Substitutions in an antibody Fv designed against the phosphocarrier protein HPr

The target, HPr: MATRNLVINDPVGIHARPAAMFAQAVTASGQTVTIAKEGGNAVPAGSILSIMGLGIKQGDTVVINVEGDNAEAVADNLANILVNAE

The starting Fv: VH: QVQLVESGAEVKKPGSSVKVSCKASGGSFSNSVFSWVRQAPGRGLEWMGRFIPNSDDTNYAQNFPGRVTITADKSTSTVYMELRSLTSDDTAVYYCARFDPYEEKAVWGQGTMVTVSS VL: AIRMTQSPSTLSASVGDRVTITCRASQTVYGLLAWYQQKPGKAPKLLIYDAYKLQSGVPSRFSGSGSGTEFTLTISSLQPDDFATYYCQQYDDDLRWTFGQGTRLEIK

The two are predicted to dock like this:
């Protein structure tokens, strides 16, 4: 299991297009991935609507958890998707 | 399991307001995304707005300038849509819709018929 | 707002036919597209979300495809229960949904 904590700096938080890229990468990885707002309940990360339902705003910390054989590499890629979307 | 139950049908006069309720049960209210959609008789689906409980974020369709307010009571898991300054063009069935992330399921309420007539 | 245009507006087909319905967006929609089925007097029923993912409980004869600005819903072998109106819907624009105008599927 790999975990990444990431502060969201985008002024609008996580909007639909970064969420779509993230969810598509989760699906392509074949791994079990969840995402949460820090201190909140995790949701399946393969769904754009699930990610948007978290209501992430600028300054929030998100927690990405990946389970599977390639968890560390997948976690790095997913974190980079959110960073690069800012 | 995951269900949405809307308030009953309403008959309104032009110029008045209507407030439709949508009671959610099952799943996670806070992690859901809620939308309101209406459908005039014989017409297509028209999005009115959406609400995200985790951020209290609302967004409204541009076709209802200043006329729509979406609110919620999180303690009763209920979302409300108020439409003001009604005209006969607002006669429609009003649906609430919910996406539950854990079951990855879209659920729609049964619809609330609002009739606006003199 | 992102405009969604469906074609055809009405489609007549026989049981067993393969049918396709096309939805075009006024700008790129990054796979944030859904398909709904609606029967008279009933709420819409989600068939496909995220362009190609089948909602649980939906028969496998339904499929979605496409990217960018053009998307299709396919029914591989039409059944009597498939008589309905079909809508596409985008949710790319910050969950500001827009629907296509609908396609009425009539069974000959």

The site centred on HPr's helical segment I48 to L54, flanked by H15 to R17 on one side and the loop around V43 on the other. Antibody residues are numbered sequentially along each chain and prefixed H: (heavy) or L: (light), while HPr residues have no prefix. All structures and binding effects described here were computed, and none was measured.

In the starting model, H:F99 and L:Y91 lay against L49, L:L32 and L:D50 against I48, and L:L95 against M52. Each round made two substitutions in the running best, initially this Fv, and was compared with it.

Round 1 tried H:N54->K and H:F99->M, and ranked far worse. In CDR-H2, H:N54 had hydrogen-bonded to the G53 backbone and touched L54, while H:F99 in CDR-H3 had covered L49. The variant could not be placed reliably, so its contacts are unknown. A long cation may replace a short amide poorly, and methionine lacks a ring's broad face.

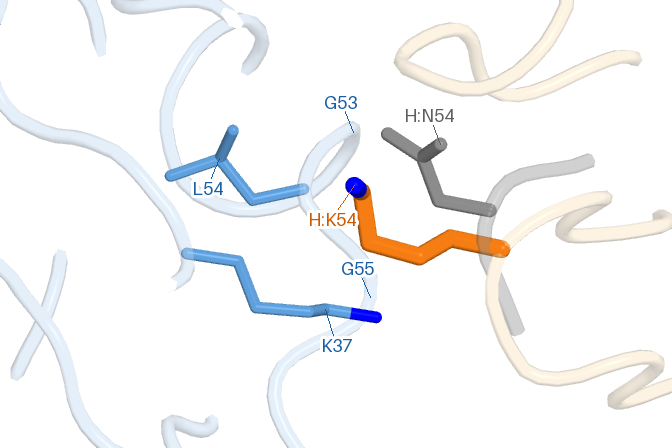
H:N54->K overlaid on the earlier pose near K37, G53, L54 and G55, with the old side chain gray, the new one orange and target residues blue. Here and below, any dashes link polar atoms that lie close in one sampled model; the description keeps to bonds found in a majority of the models.

Round 2 combined H:S55->T with L:Y30->L, and predicted binding was weaker. H:S55 had rested on G55, and L:Y30 in CDR-L1 on R17. Threonine adds a branch near the backbone and leucine removes an aromatic surface, but without a trustworthy pose the cause remained open.

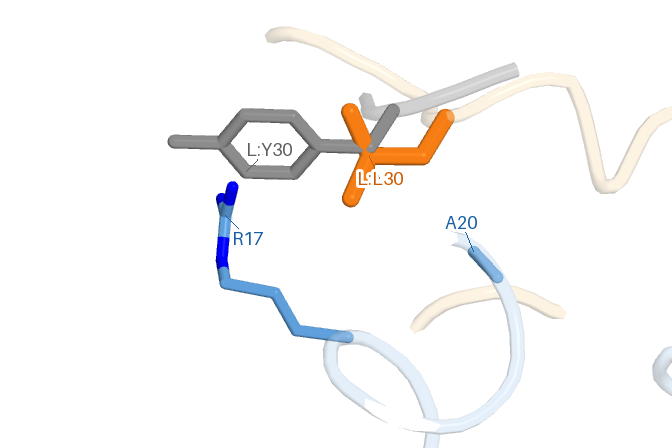
L:Y30->L beside R17 and A20.

In round 3, H:S55->P and H:Y102->N came out far behind in the prediction. H:Y102 in CDR-H3 had bonded to the A42 backbone and lain against A42 and V43. No dependable complex emerged. Asparagine may have fallen short of those contacts, or proline may have distorted CDR-H2.

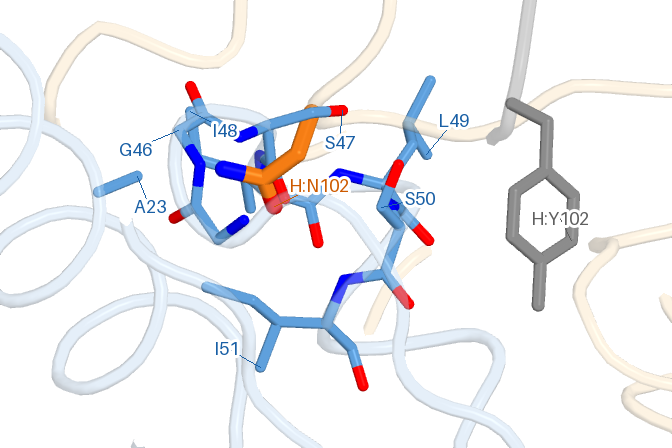
H:Y102->N overlaid on the earlier pose, with A23 and A45 to I51 drawn.

The substitutions of round 4, H:P101->T and L:L32->W, were predicted to destabilize the complex. H:P101 had fitted against V43 and S50, and L:L32 against A16 and I48. The new arrangement was uncertain, but threonine could have loosened CDR-H3, and tryptophan may have been too bulky for the space beside I48.

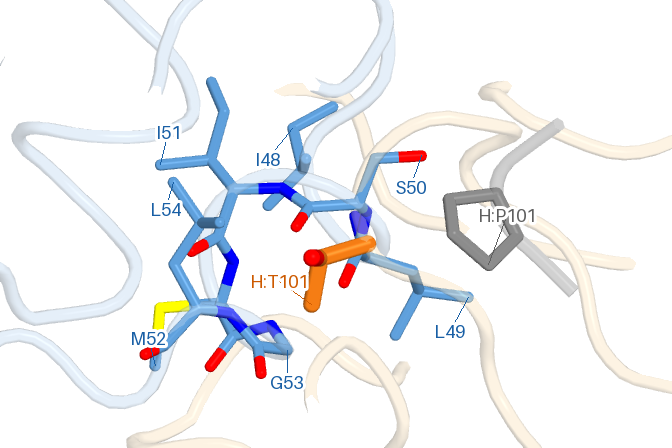
H:P101->T overlaid on the earlier pose beside I48 to L54.

Round 5 introduced L:L32->V and L:D94->T, and ranked better. The smaller valine kept I48 but lost A16. L:D94 in CDR-L3 had only grazed M52, and threonine made no lasting contact. The gain may instead have come through neighbouring L:D93, which now hydrogen-bonded to H15 and the A16 backbone. This variant became the running best.

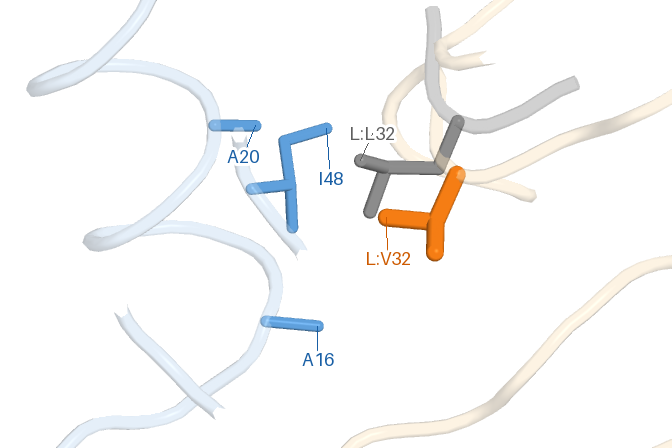
L:L32->V beside A16, A20 and I48.

With H:F99->K and H:E104->H in round 6, predicted binding was much weaker. H:F99 had covered L49, and H:E104 had brushed P44 and S47. The model found no convincing placement. Burying lysine's charge against a leucine would plausibly be costly, although the histidine may have contributed too.

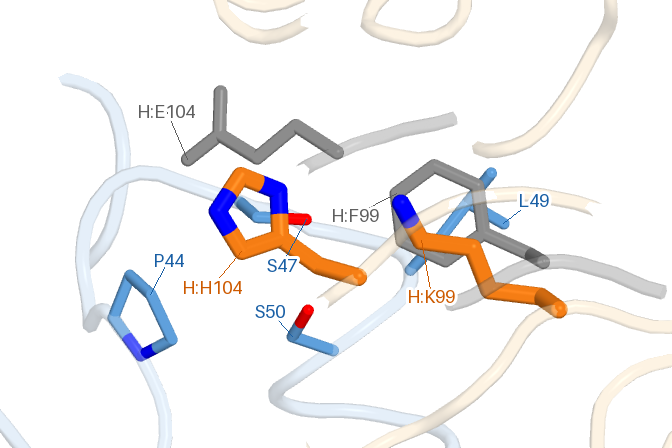
H:E104->H and H:F99->K near P44, S47, L49 and S50.

Round 7, L:V32->E with L:D50->G, ranked far worse. Both original residues had touched I48, and the variant's position on HPr was left unresolved. Glutamate would bring a charge to a hydrophobic surface, while glycine would remove the CDR-L2 side chain altogether.

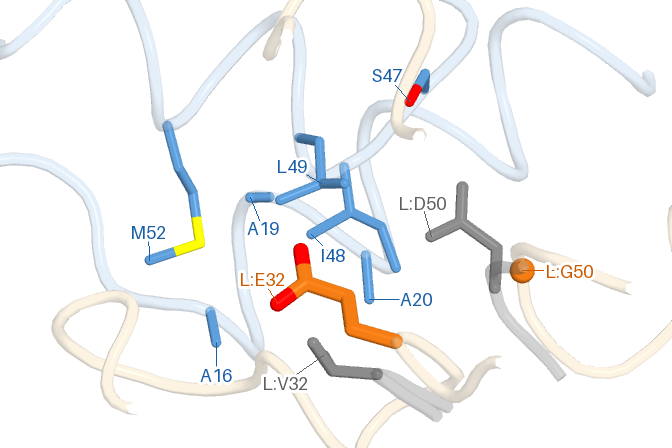
L:V32->E and L:D50->G overlaid on the earlier pose near A16, A20, S47, I48, L49 and M52.

Round 8 paired H:N54->Y with L:D92->V and came out behind in the prediction. Tyrosine gave up the asparagine's hold on G53 and L54, and valine lost the aspartate's faint contact with A16 and M52. Neither found a steady partner. The Fv also shifted, separating H:N31 and H:Y102 from V43 and breaking the bond to A42, so the cost probably extended beyond the substituted positions.

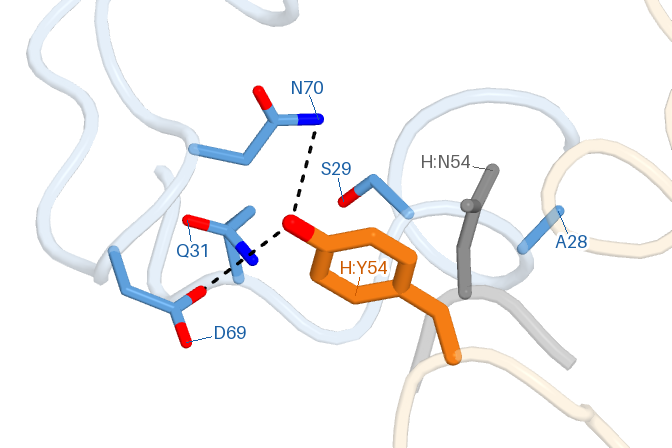
H:N54->Y with the old binder overlaid on the new pose, near A28, S29, Q31, D69 and N70.

In round 9, H:Y102->E and the reversion L:V32->L were predicted to stabilize the complex. Glutamate traded tyrosine's contacts with A42, V43 and P44 for a hydrogen bond to N41. Leucine reached A16, I48, L49 and M52, where valine had met only I48, and so appeared to fill this hydrophobic patch better. Elsewhere, H:V33 and H:P101 settled on G53 and H:D57 on K57, while H:N31 left V43 and H:N54 lost its bond to G53. Both substitutions were carried forward.

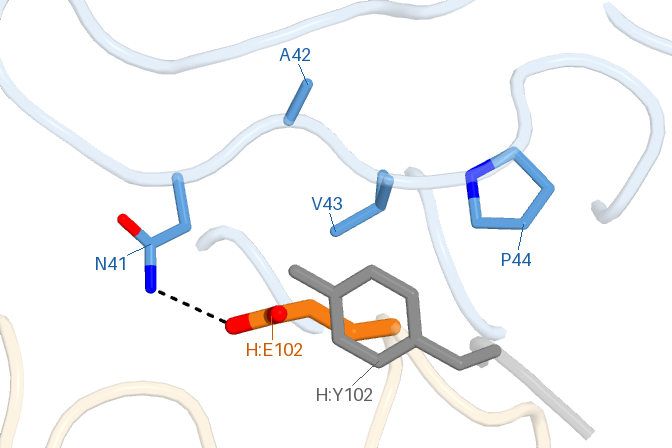
H:Y102->E beside N41, A42, V43 and P44.

Round 10 made H:S55->R and L:Y91->F, and predicted binding was stronger. Serine had scarcely reached G55 and K57, whereas the longer arginine lay along both and donated a hydrogen bond to the G55 backbone. Phenylalanine kept tyrosine's contact with L49, suggesting that the hydroxyl was dispensable. The arginine offered the more visible explanation, though it was not tested alone. The pair joined the running best.

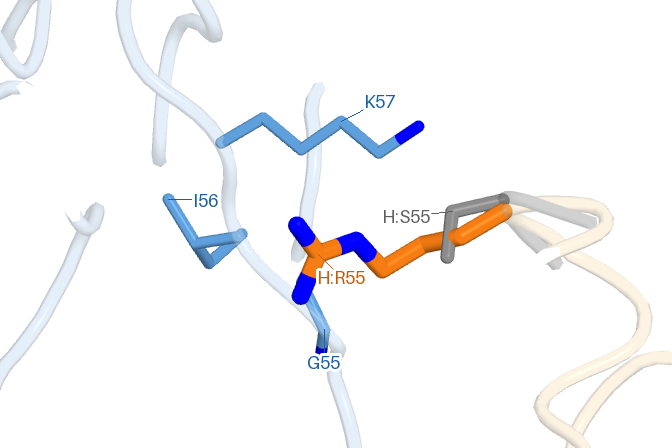
H:S55->R beside G55, I56 and K57.

H:N54->Y returned in round 11 alongside L:D50->R, and the design ranked far worse. By now H:N54 only skimmed K37 and L54, but L:D50 hydrogen-bonded to S47 and the backbone of I48 and L49. Exposed backbone amides at the start of a helix suit a carboxylate, and arginine cannot accept their hydrogen bonds. This is a likely cause, although the variant gave no reliable structure to confirm it.

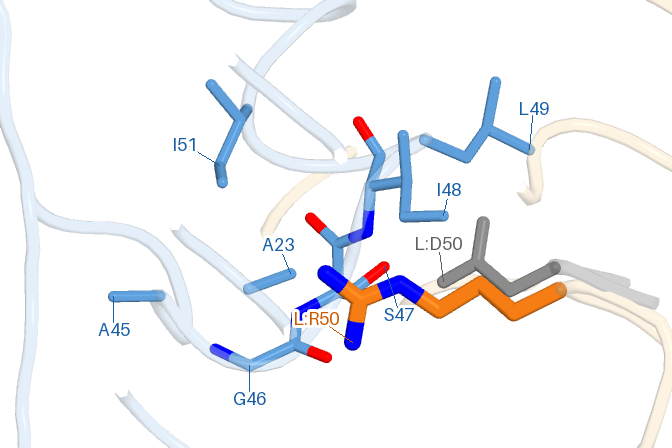
L:D50->R overlaid on the earlier pose near A23, A45 to L49 and I51.

Round 12 tested H:R55->L and L:Y30->M, which were predicted to destabilize the complex severely. Leucine could not reproduce arginine's side-chain bond to G55, and methionine replaced the ring that had lain on A16 and R17. The pose was too doubtful to show which mattered more.

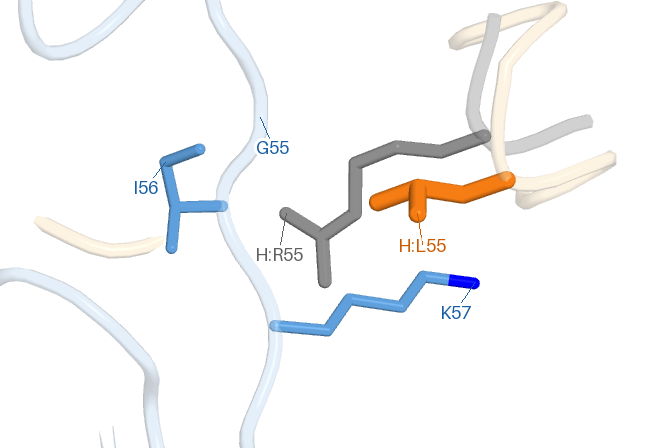
H:R55->L overlaid on the earlier pose beside G55, I56 and K57.

In round 13, H:A106->M and L:Y30->S came out ahead in the prediction. Position H:106 in CDR-H3 made no steady contact with HPr before or after. Serine still touched A16 and R17, so a ring was evidently not required there, and H:N31 gained a contact with N41. These small changes do not clearly explain the improvement. Both substitutions were kept.

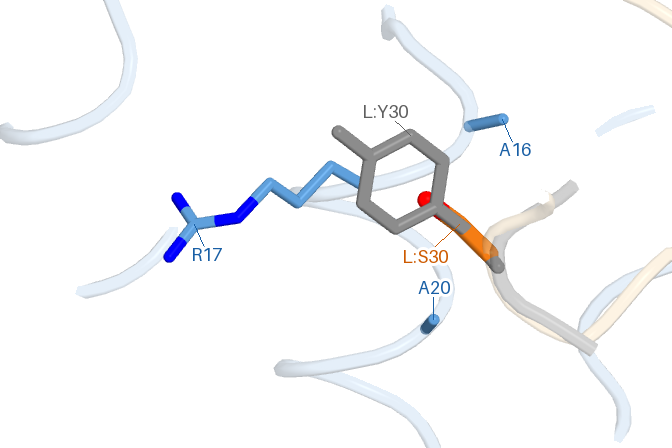
L:Y30->S beside A16, R17 and A20.

For L:S30->R and L:L32->Y in round 14, predicted binding was weaker. Arginine lost A16 and placed its positive charge near R17, while tyrosine retained only I48 of leucine's partners. The Fv shifted, letting H:N54 bond to the G53 and L54 backbone but pulling H:N31 from N41 and H:V33 from G53. Charge repulsion and poorer hydrophobic fit may both have contributed.

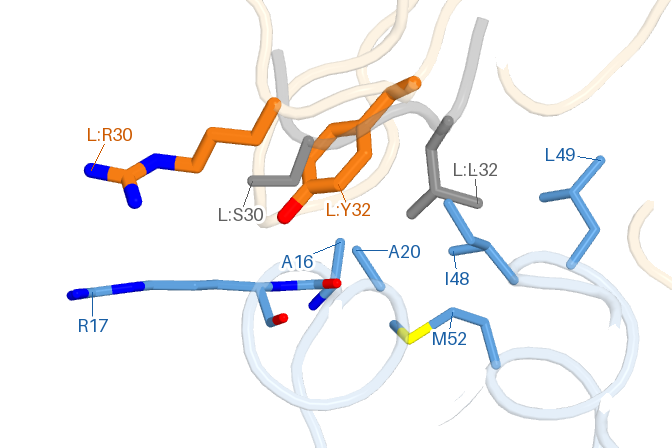
L:L32->Y and L:S30->R near A16, R17, A20, I48, L49 and M52.

Round 15, H:N31->S with H:F99->Y, ranked about the same. Tyrosine stayed on L49 and added a hydrogen bond to S50, but the serine in CDR-H1 hardly reached N41, and S47 lost its bond to H:E104 and its contact with L:K53. Gains and losses may have cancelled, and the running best was unchanged.

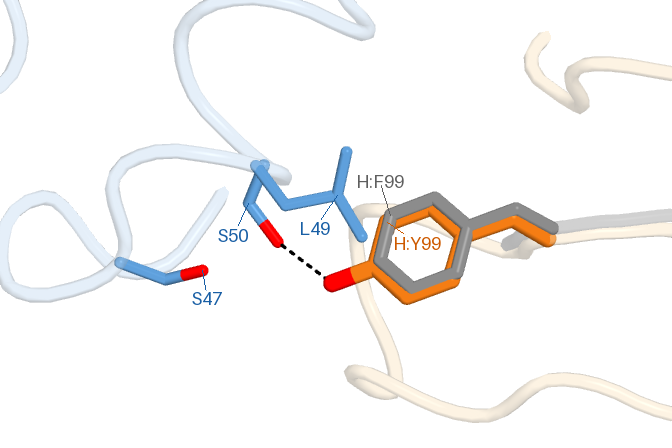
H:F99->Y beside S47, L49 and S50.

The best design overall was that of round 13, which ranked far better than the start and had a confidently modelled interface. It carried H:S55->R, H:Y102->E, H:A106->M, L:Y30->S, L:Y91->F and L:D94->T.

Its sequence: VH: QVQLVESGAEVKKPGSSVKVSCKASGGSFSNSVFSWVRQAPGRGLEWMGRFIPNRDDTNYAQNFPGRVTITADKSTSTVYMELRSLTSDDTAVYYCARFDPEEEKMVWGQGTMVTVSS VL: AIRMTQSPSTLSASVGDRVTITCRASQTVSGLLAWYQQKPGKAPKLLIYDAYKLQSGVPSRFSGSGSGTEFTLTISSLQPDDFATYYCQQFDDTLRWTFGQGTRLEIK

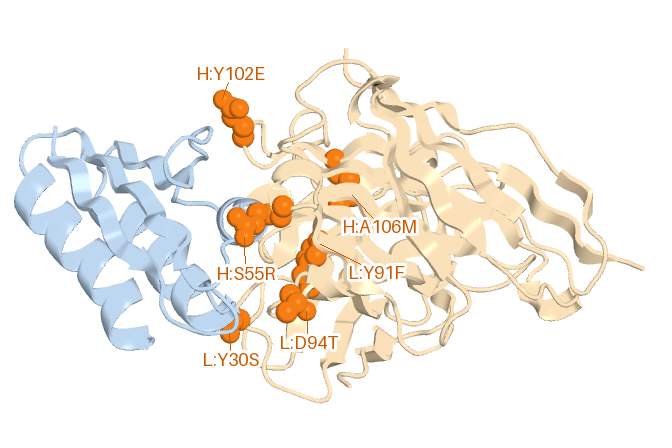
The whole final complex, with HPr pale blue, the Fv pale orange and side chains that differ from the start shown as orange spheres.

Against HPr, the predictions favor a hydrophobic cover for I48, L49 and M52: aromatic rings at H:99 and L:91, supported by L:Y49 and L:L95, and a medium-sized aliphatic residue at L:32, where leucine reached furthest. H:P101 and H:V33 add compact surfaces against G53.

Around this core, the predictions favor well-placed polar groups. L:D50 caps the helix at S47 to L49, H:E104 bonds to S47, L:K53 to the G46 backbone, and L:D93 to H15 and A16. H:D57 forms a salt bridge with K57, and H:R55 with D60, despite lying near the like-charged K37. A small serine suffices at L:30.

The predictions argue against charge at H:99 or L:32, large rings at L:32, lysine or tyrosine at H:54, arginine facing R17, and loss of the L:50 carboxylate. Because substitutions came in pairs, each of these preferences remains an inference.